# Reading a Minibinder Interface on a Transglycosylase

The target was a transglycosylase SLT domain-containing protein from an unclassified Mesorhizobium, possibly represented here by a single domain.

Target sequence: MHCAAAPERTRETFKAFATCQASLYGLEPVLAHAVMEIESRFDPAVRGADGEIGLMQVMPATARMLGFRGSPEELGEPATNIAFGVRYPAQEKCGTAASKTLRSG

Starting 86-residue minibinder: MEELIERLAELKNEVRAERKAETKARGIEDEWDAAVEVPKMILGSILAALEEGGRIEDVDERRFAEHPGLFSSIKRRVRRILEELR

Predicted structure:
Amino acid sequence: MHCAAAPERTRETFKAFATCQASLYGLEPVLAHAVMEIESRFDPAVRGADGEIGLMQVMPATARMLGFRGSPEELGEPATNIAFGVRYPAQEKCGTAASKTLRSG
Amino acid sequence: MEELIERLAELKNEVRAERKAETKARGIEDEWDAAVEVPKMILGSILAALEEGGRIEDVDERRFAEHPGLFSSIKRRVRRILEELR
């Protein structure tokens, strides 16, 4: 799974990378863009009161659940943040609710 | 649109604080991801619909069926924001 991250740290490059990531996971690109708008205004330095990190305000615990093994600083890197920020809602939309329902029953 | 986004970010923080208090009071801390992620997805979906010229009602309710009270509450609060910005 490969999306190329541009080195420039701009709204445009973050949106382009998010579009690529969303397409890989079957999430609507416009949803990923809207989340970044609300959560960070496309500023990768934003940190939330409960430890949310970066462009998509990803919780470290959520990233670890999805396989992230690095530091919080690494999760704040734009490409990493977007990748995990898109992966969780895509998984939630497609499989998590159905799996939870089956296992609960 | 700029002022709407600012108001939605404020609403996000309010909803998250409310959900954190509820999950803690109810002892359901294992739903913490839903307390953070579901409001994010709801508000993102609403903004995406509005930016494409649609309405709040165009957001698919089935996507948030496990959280109907939360979804309804957020929609109502966003409608109030839109009325205030007229």

The site combined a nonpolar helical face (target V30, L31, A34, V35 and I38) with an acidic patch (target E39, D50 and E52). All structures and binding effects were calculated, and only experiments could confirm them.

Each variant was made from the baseline, the best design so far. Residues belong to the binder unless labelled as the target's.

## 1. Positions 44 and 48

The mutations were G to L at position 44 and A to L at position 48. G44 had grazed the nonpolar face, and A48 had rested on target V30. Predicted affinity was far lower, and the baseline stayed. No reliable complex emerged, suggesting too little room for one or both leucines.

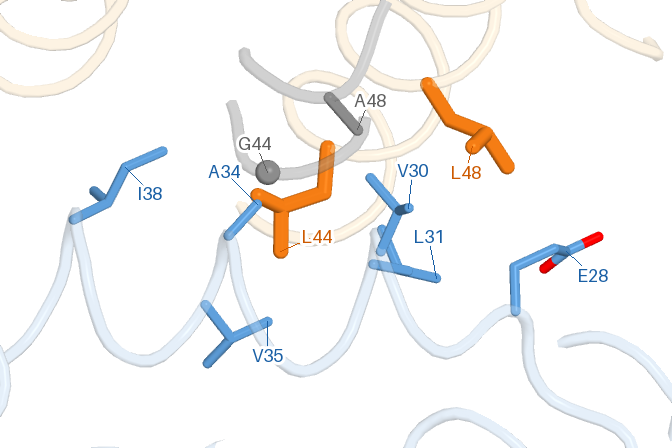
G to L at position 44 and A to L at 48, with old side chains gray, new ones orange, and target V30, L31, A34, V35 and I38 blue. Each close-up shows one of several predicted models, with close polar atoms joined by dashes; only those that persist from model to model count as bonds in the text.

## 2. Positions 12, 33 and 44

This variant combined K to R at position 12, D to L at 33 and G to A at 44. K12 had paired with target E39, and D33 had hydrogen-bonded to target T62. Predicted affinity increased, making this the baseline. R12 kept the salt bridge, L33 met target M59 and T62, and A44 nestled against target A34 and V35. Added nonpolar contact probably helped, though no mutation was isolated.

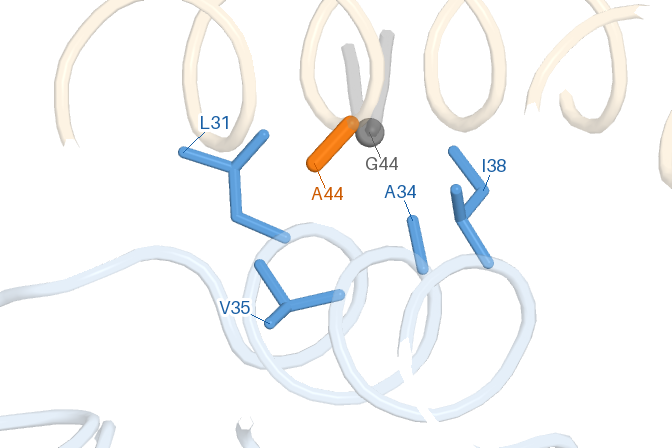
G to A at position 44, beside target L31, A34, V35 and I38.

## 3. Positions 2 and 44

E to Q at position 2, which had brushed target R41, accompanied A to I at 44, which had contacted target A34 and V35. The calculation strongly disfavored the pair, which was dropped. No dependable pose remained, perhaps because isoleucine crowded the target helix.

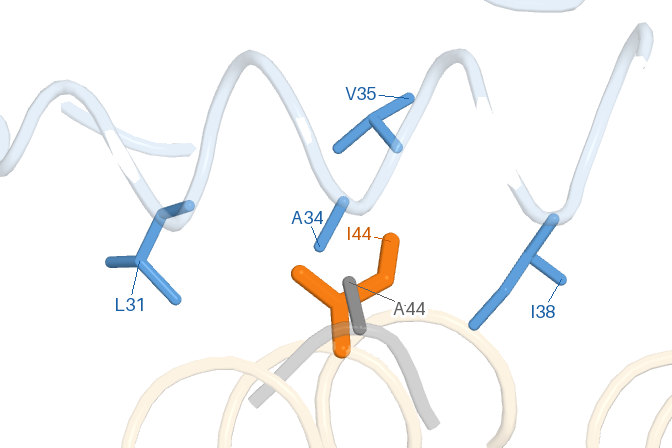
A to I at position 44, beside target L31, A34, V35 and I38.

## 4. Positions 3, 6 and 72

Residues without lasting contacts changed: E to R at position 3, E to D at 6 and S to E at 72. Predicted affinity was higher, and all were kept. Target R41 gained a salt bridge with D6 and a hydrogen bond with the E2 backbone, plausibly anchoring the binder's first helix.

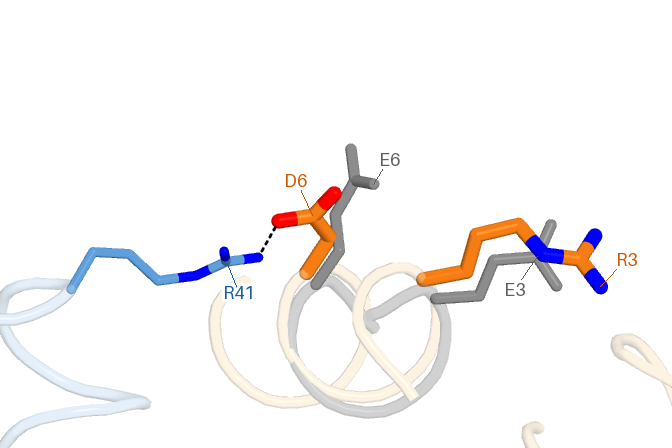
E to D at position 6 and E to R at 3, with target R41.

## 5. Positions 19 and 39

Next came R to I at position 19 and P to A at 39, neither previously in steady contact. The pair was computed to be favorable and became the baseline. The binder shifted: I19 and E22 met target L102, while E22 and R26 hydrogen-bonded to the same target loop. Nonpolar contact may have helped, as may removing a proline from the binder's second helix.

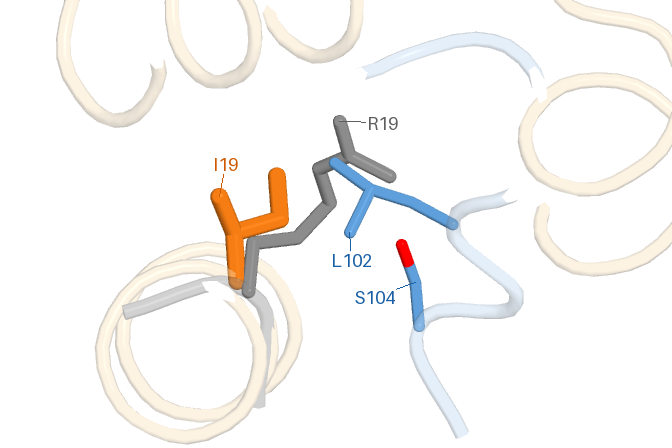
R to I at position 19 near target L102 and S104, with the old binder superimposed on the new pose.

## 6. Positions 52, 62 and 69

The variant carried E to Q at position 52, R to E at 62 and G to E at 69, all previously touching the target lightly at most. Predicted affinity was similar, so the baseline stood. E69 reached target R103, but lost loop contacts possibly offset this.

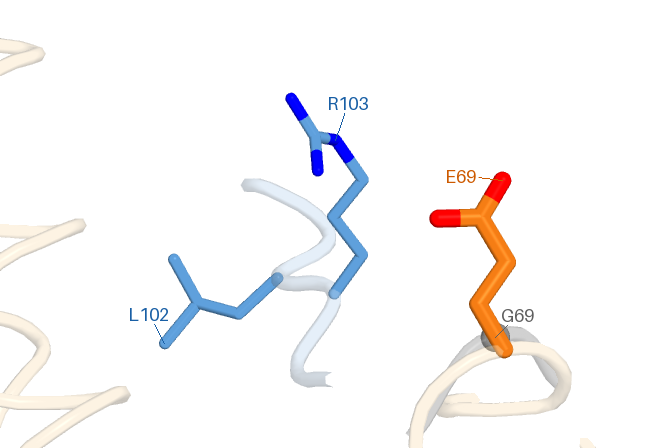
G to E at position 69, near target L102 and R103.

## 7. Positions 12, 69 and 70

R to K at position 12, the partner of target E39, joined G to Y at 69 and L to V at 70, both skimming the target loop. Predicted affinity barely moved, and none was kept. Y69 met target T101, while K12 preserved the salt bridge, suggesting that either positive residue served.

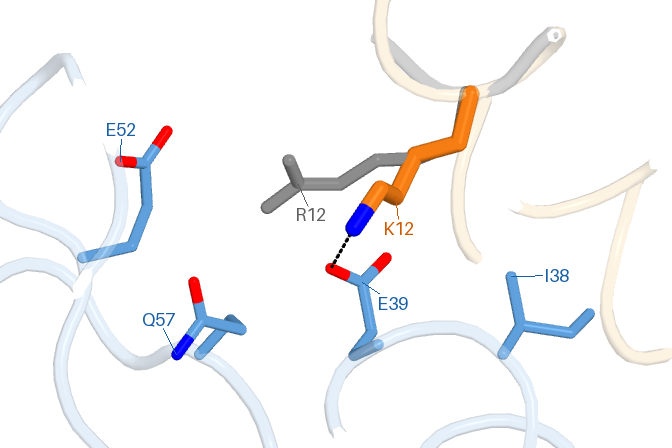
R to K at position 12, near target I38 and E39.

## 8. Positions 31 and 52

E to D at position 31 came with E to F at 52. E31 had contacted target T96 and A98, and E52 had brushed target V30. The calculation was indifferent, and the baseline remained. In a shifted pose, D31 lost its contacts while F52 leaned on target V30, perhaps an even trade.

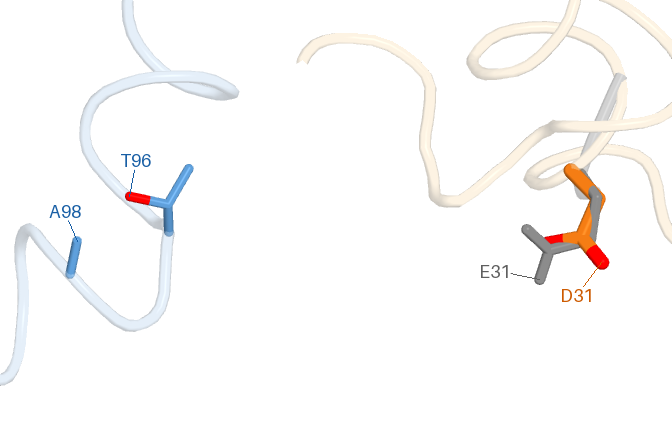
E to D at position 31, with target T96 and A98.

## 9. Positions 9 and 44

A to M at position 9, formerly grazing target I38, accompanied A to L at 44, against target A34 and V35. Predicted affinity decreased sharply, and both were discarded. The binder could not be placed reliably, again suggesting crowding at 44.

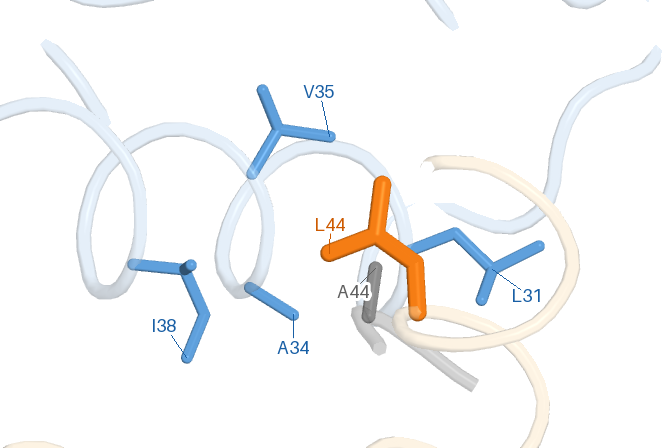
A to L at position 44, beside target L31, A34, V35 and I38.

## 10. Positions 40, 70 and 73

The mutations were K to E at position 40, L to D at 70 and S to N at 73. K40 had hydrogen-bonded to the backbone of target M56 and Q57, and S73 to that of target S104, which L70 brushed. Predicted affinity was lower, so the baseline held. Those bonds vanished, and E40 lay near target E39, making charge repulsion a likely contributor.

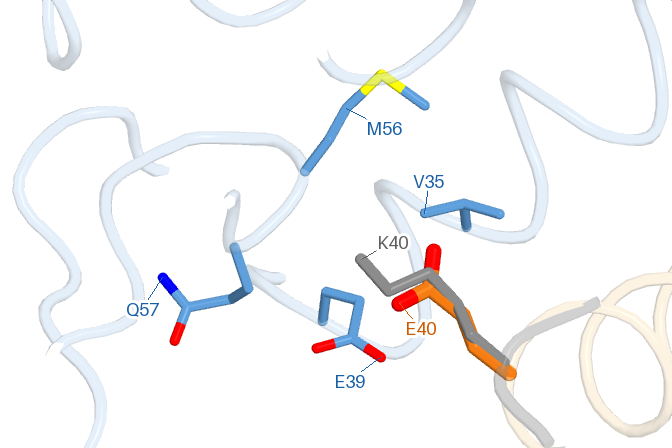
K to E at position 40, among target V35, E39, M56 and Q57.

## 11. Positions 12 and 66

R to K at position 12, opposite target E39, returned with E to G at 66, which had touched target K100. Predicted affinity was essentially unchanged, and neither was adopted. K12 retained the salt bridge, while G66 largely released target K100, apparently a dispensable contact.

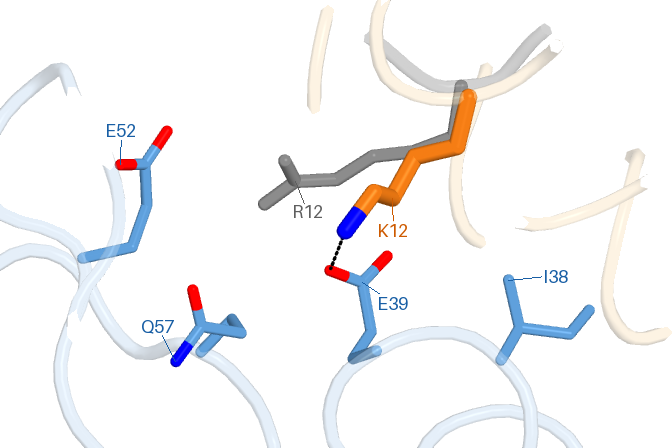
R to K at position 12, with target I38, E39, E52 and Q57.

## 12. Positions 16, 44 and 48

R to A at position 16 joined A to M at 44 and A to V at 48. R16 had bridged target E39 and E52, and both alanines had met the nonpolar face. The variant was strongly disfavored by the calculation and dropped. M44 and V48 touched more of that face, but the position 16 salt bridges and K40's hydrogen bonds disappeared, probably outweighing any gain.

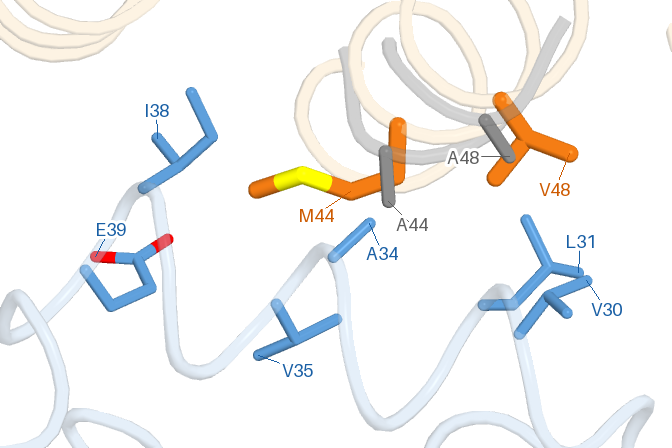
A to M at position 44 and A to V at 48, along target V30, L31, A34, V35 and I38.

## 13. Positions 8, 40 and 41

This variant made L to W at position 8, K to R at 40 and M to I at 41. L8 had touched target I38, K40 the target backbone, and M41 target L31 and P89. Predicted affinity was much lower, leaving the baseline in place. R40 paired with target E39 but lost target Q57, I41 lost target L31, and some loop contacts broke. The original shapes may have fitted better.

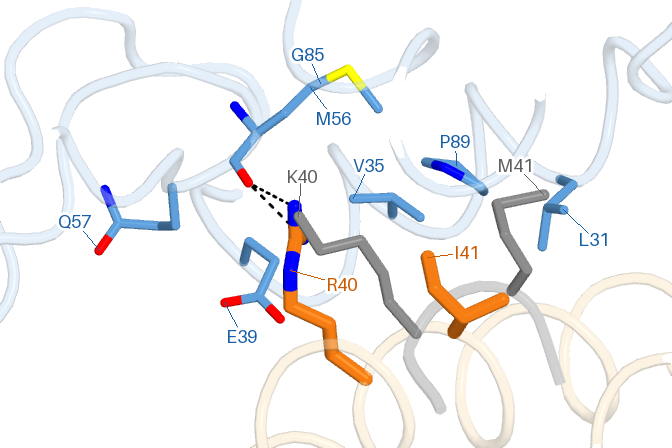
K to R at position 40 and M to I at 41, near target L31, E39, M56, Q57 and P89.

## 14. Positions 15 and 31

V to N at position 15, which lacked a steady partner, accompanied E to L at 31, which had contacted target T96 and A98. The pair was computed to be highly unfavorable and was discarded. Neither new residue engaged the target. Since D31 had lost the same contacts without overall penalty, contacts did not explain this result.

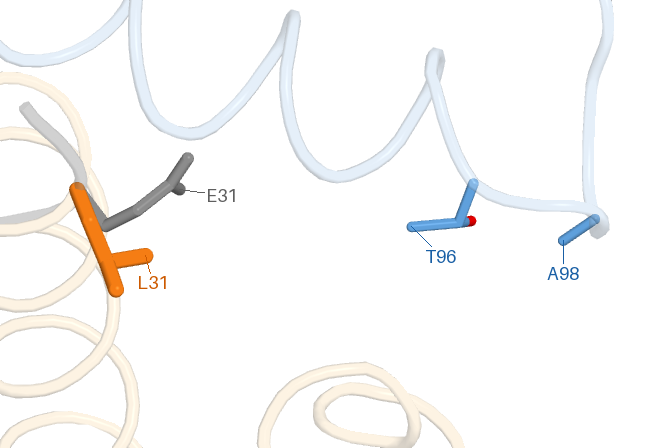
E to L at position 31, with target T96 and A98.

## 15. Positions 12, 16 and 76

R to Q at position 12 and R to S at 16 replaced partners of the acidic patch, alongside R to Y at the unengaged position 76. Predicted affinity decreased greatly, and the baseline stayed. No trustworthy pose emerged, plausibly because neutral side chains could not form the salt bridges.

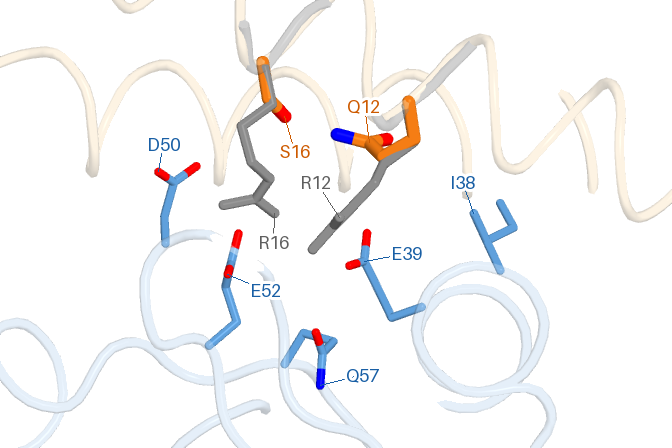
R to Q at position 12 and R to S at 16, overlaid on the earlier pose near target E39, D50 and E52.

## 16. Positions 8 and 19

L to M at position 8 and I to L at 19 altered neighbors of target I38 and L102, respectively. Predicted affinity held steady, and neither was kept. M8 loosened its contact, while L19 kept target L102 and added target S104, suggesting tolerance for similar nonpolar residues.

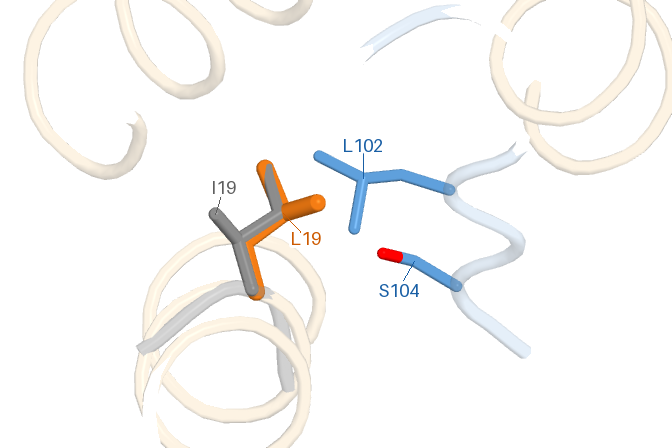
I to L at position 19, beside target L102 and S104.

## 17. Positions 52, 66 and 73

E to Q at position 52, E to G at 66 and S to M at 73 changed residues near target V30, K100 and S104, respectively. The computed effect was neutral, and the baseline remained. G66 and M73 made no lasting contacts, implying that the old ones contributed little.

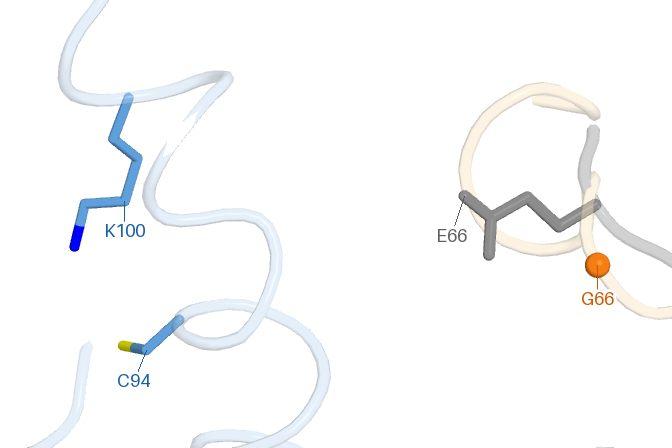
E to G at position 66, with target C94 and K100.

## 18. Positions 26, 63 and 68

R to K at positions 26 and 63 came with P to I at 68. R26 had hydrogen-bonded to target T101, R63 had paired with target E28, and P68 had grazed target K100. Predicted affinity was comparable, and none was retained. The pose shifted and those contacts disappeared, with K63 meeting target G95, so this edge seemed adaptable.

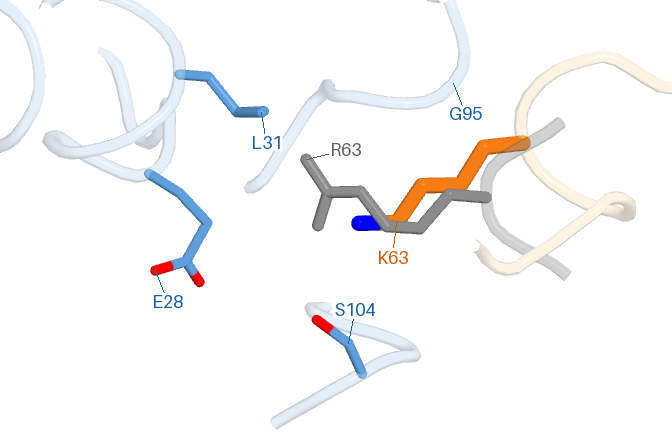
R to K at position 63, with target E28 and G95.

## 19. Positions 33 and 44

L to Y at position 33, against target M59, accompanied A to N at 44, against target A34 and V35. Predicted affinity was far lower, and both were dropped. Each kept its neighbors, but W32 lost target M59, and K40 lost target V35 and M56. The larger, polar asparagine may have disturbed the fit.

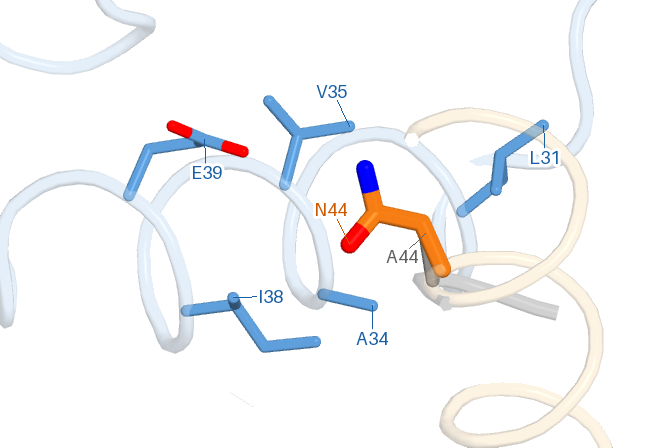
A to N at position 44, beside target A34, V35 and I38.

## What the predictions favored

Variant 5 was best overall, carrying forward the mutations of variants 2 and 4, with predicted affinity far above the start.

Final sequence: MERLIDRLAELRNEVRAEIKAETKARGIEDEWLAAVEVAKMILASILAALEEGGRIEDVDERRFAEHPGLFESIKRRVRRILEELR

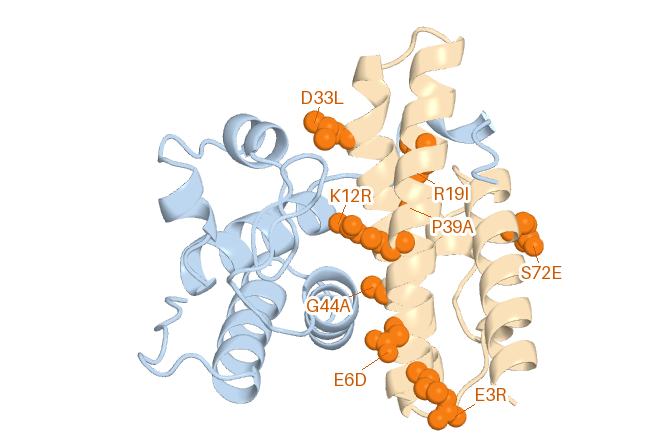
The final complex, with the target pale blue, the binder pale orange, and side chains differing from the start as orange spheres.

The predictions favored positive residues facing the acidic patch: R or K at position 12, R at 16, and K at 40, where it could hydrogen-bond to the target backbone. The best design also placed acidic D6 by target R41, and nonpolar L8, I19, L33 and M41 against target I38, L102, M59 and P89, respectively. Peripheral positions such as 52, 66 and 69 tolerated change.

Against the nonpolar helical face, the predictions favored small side chains, with alanine at 44 and 48. Although mutations always came in groups, every variant with a residue larger than alanine at 44 was strongly disfavored. The clearest things to avoid were bulk there, replacing K40, and removing positive charge opposite the acidic patch.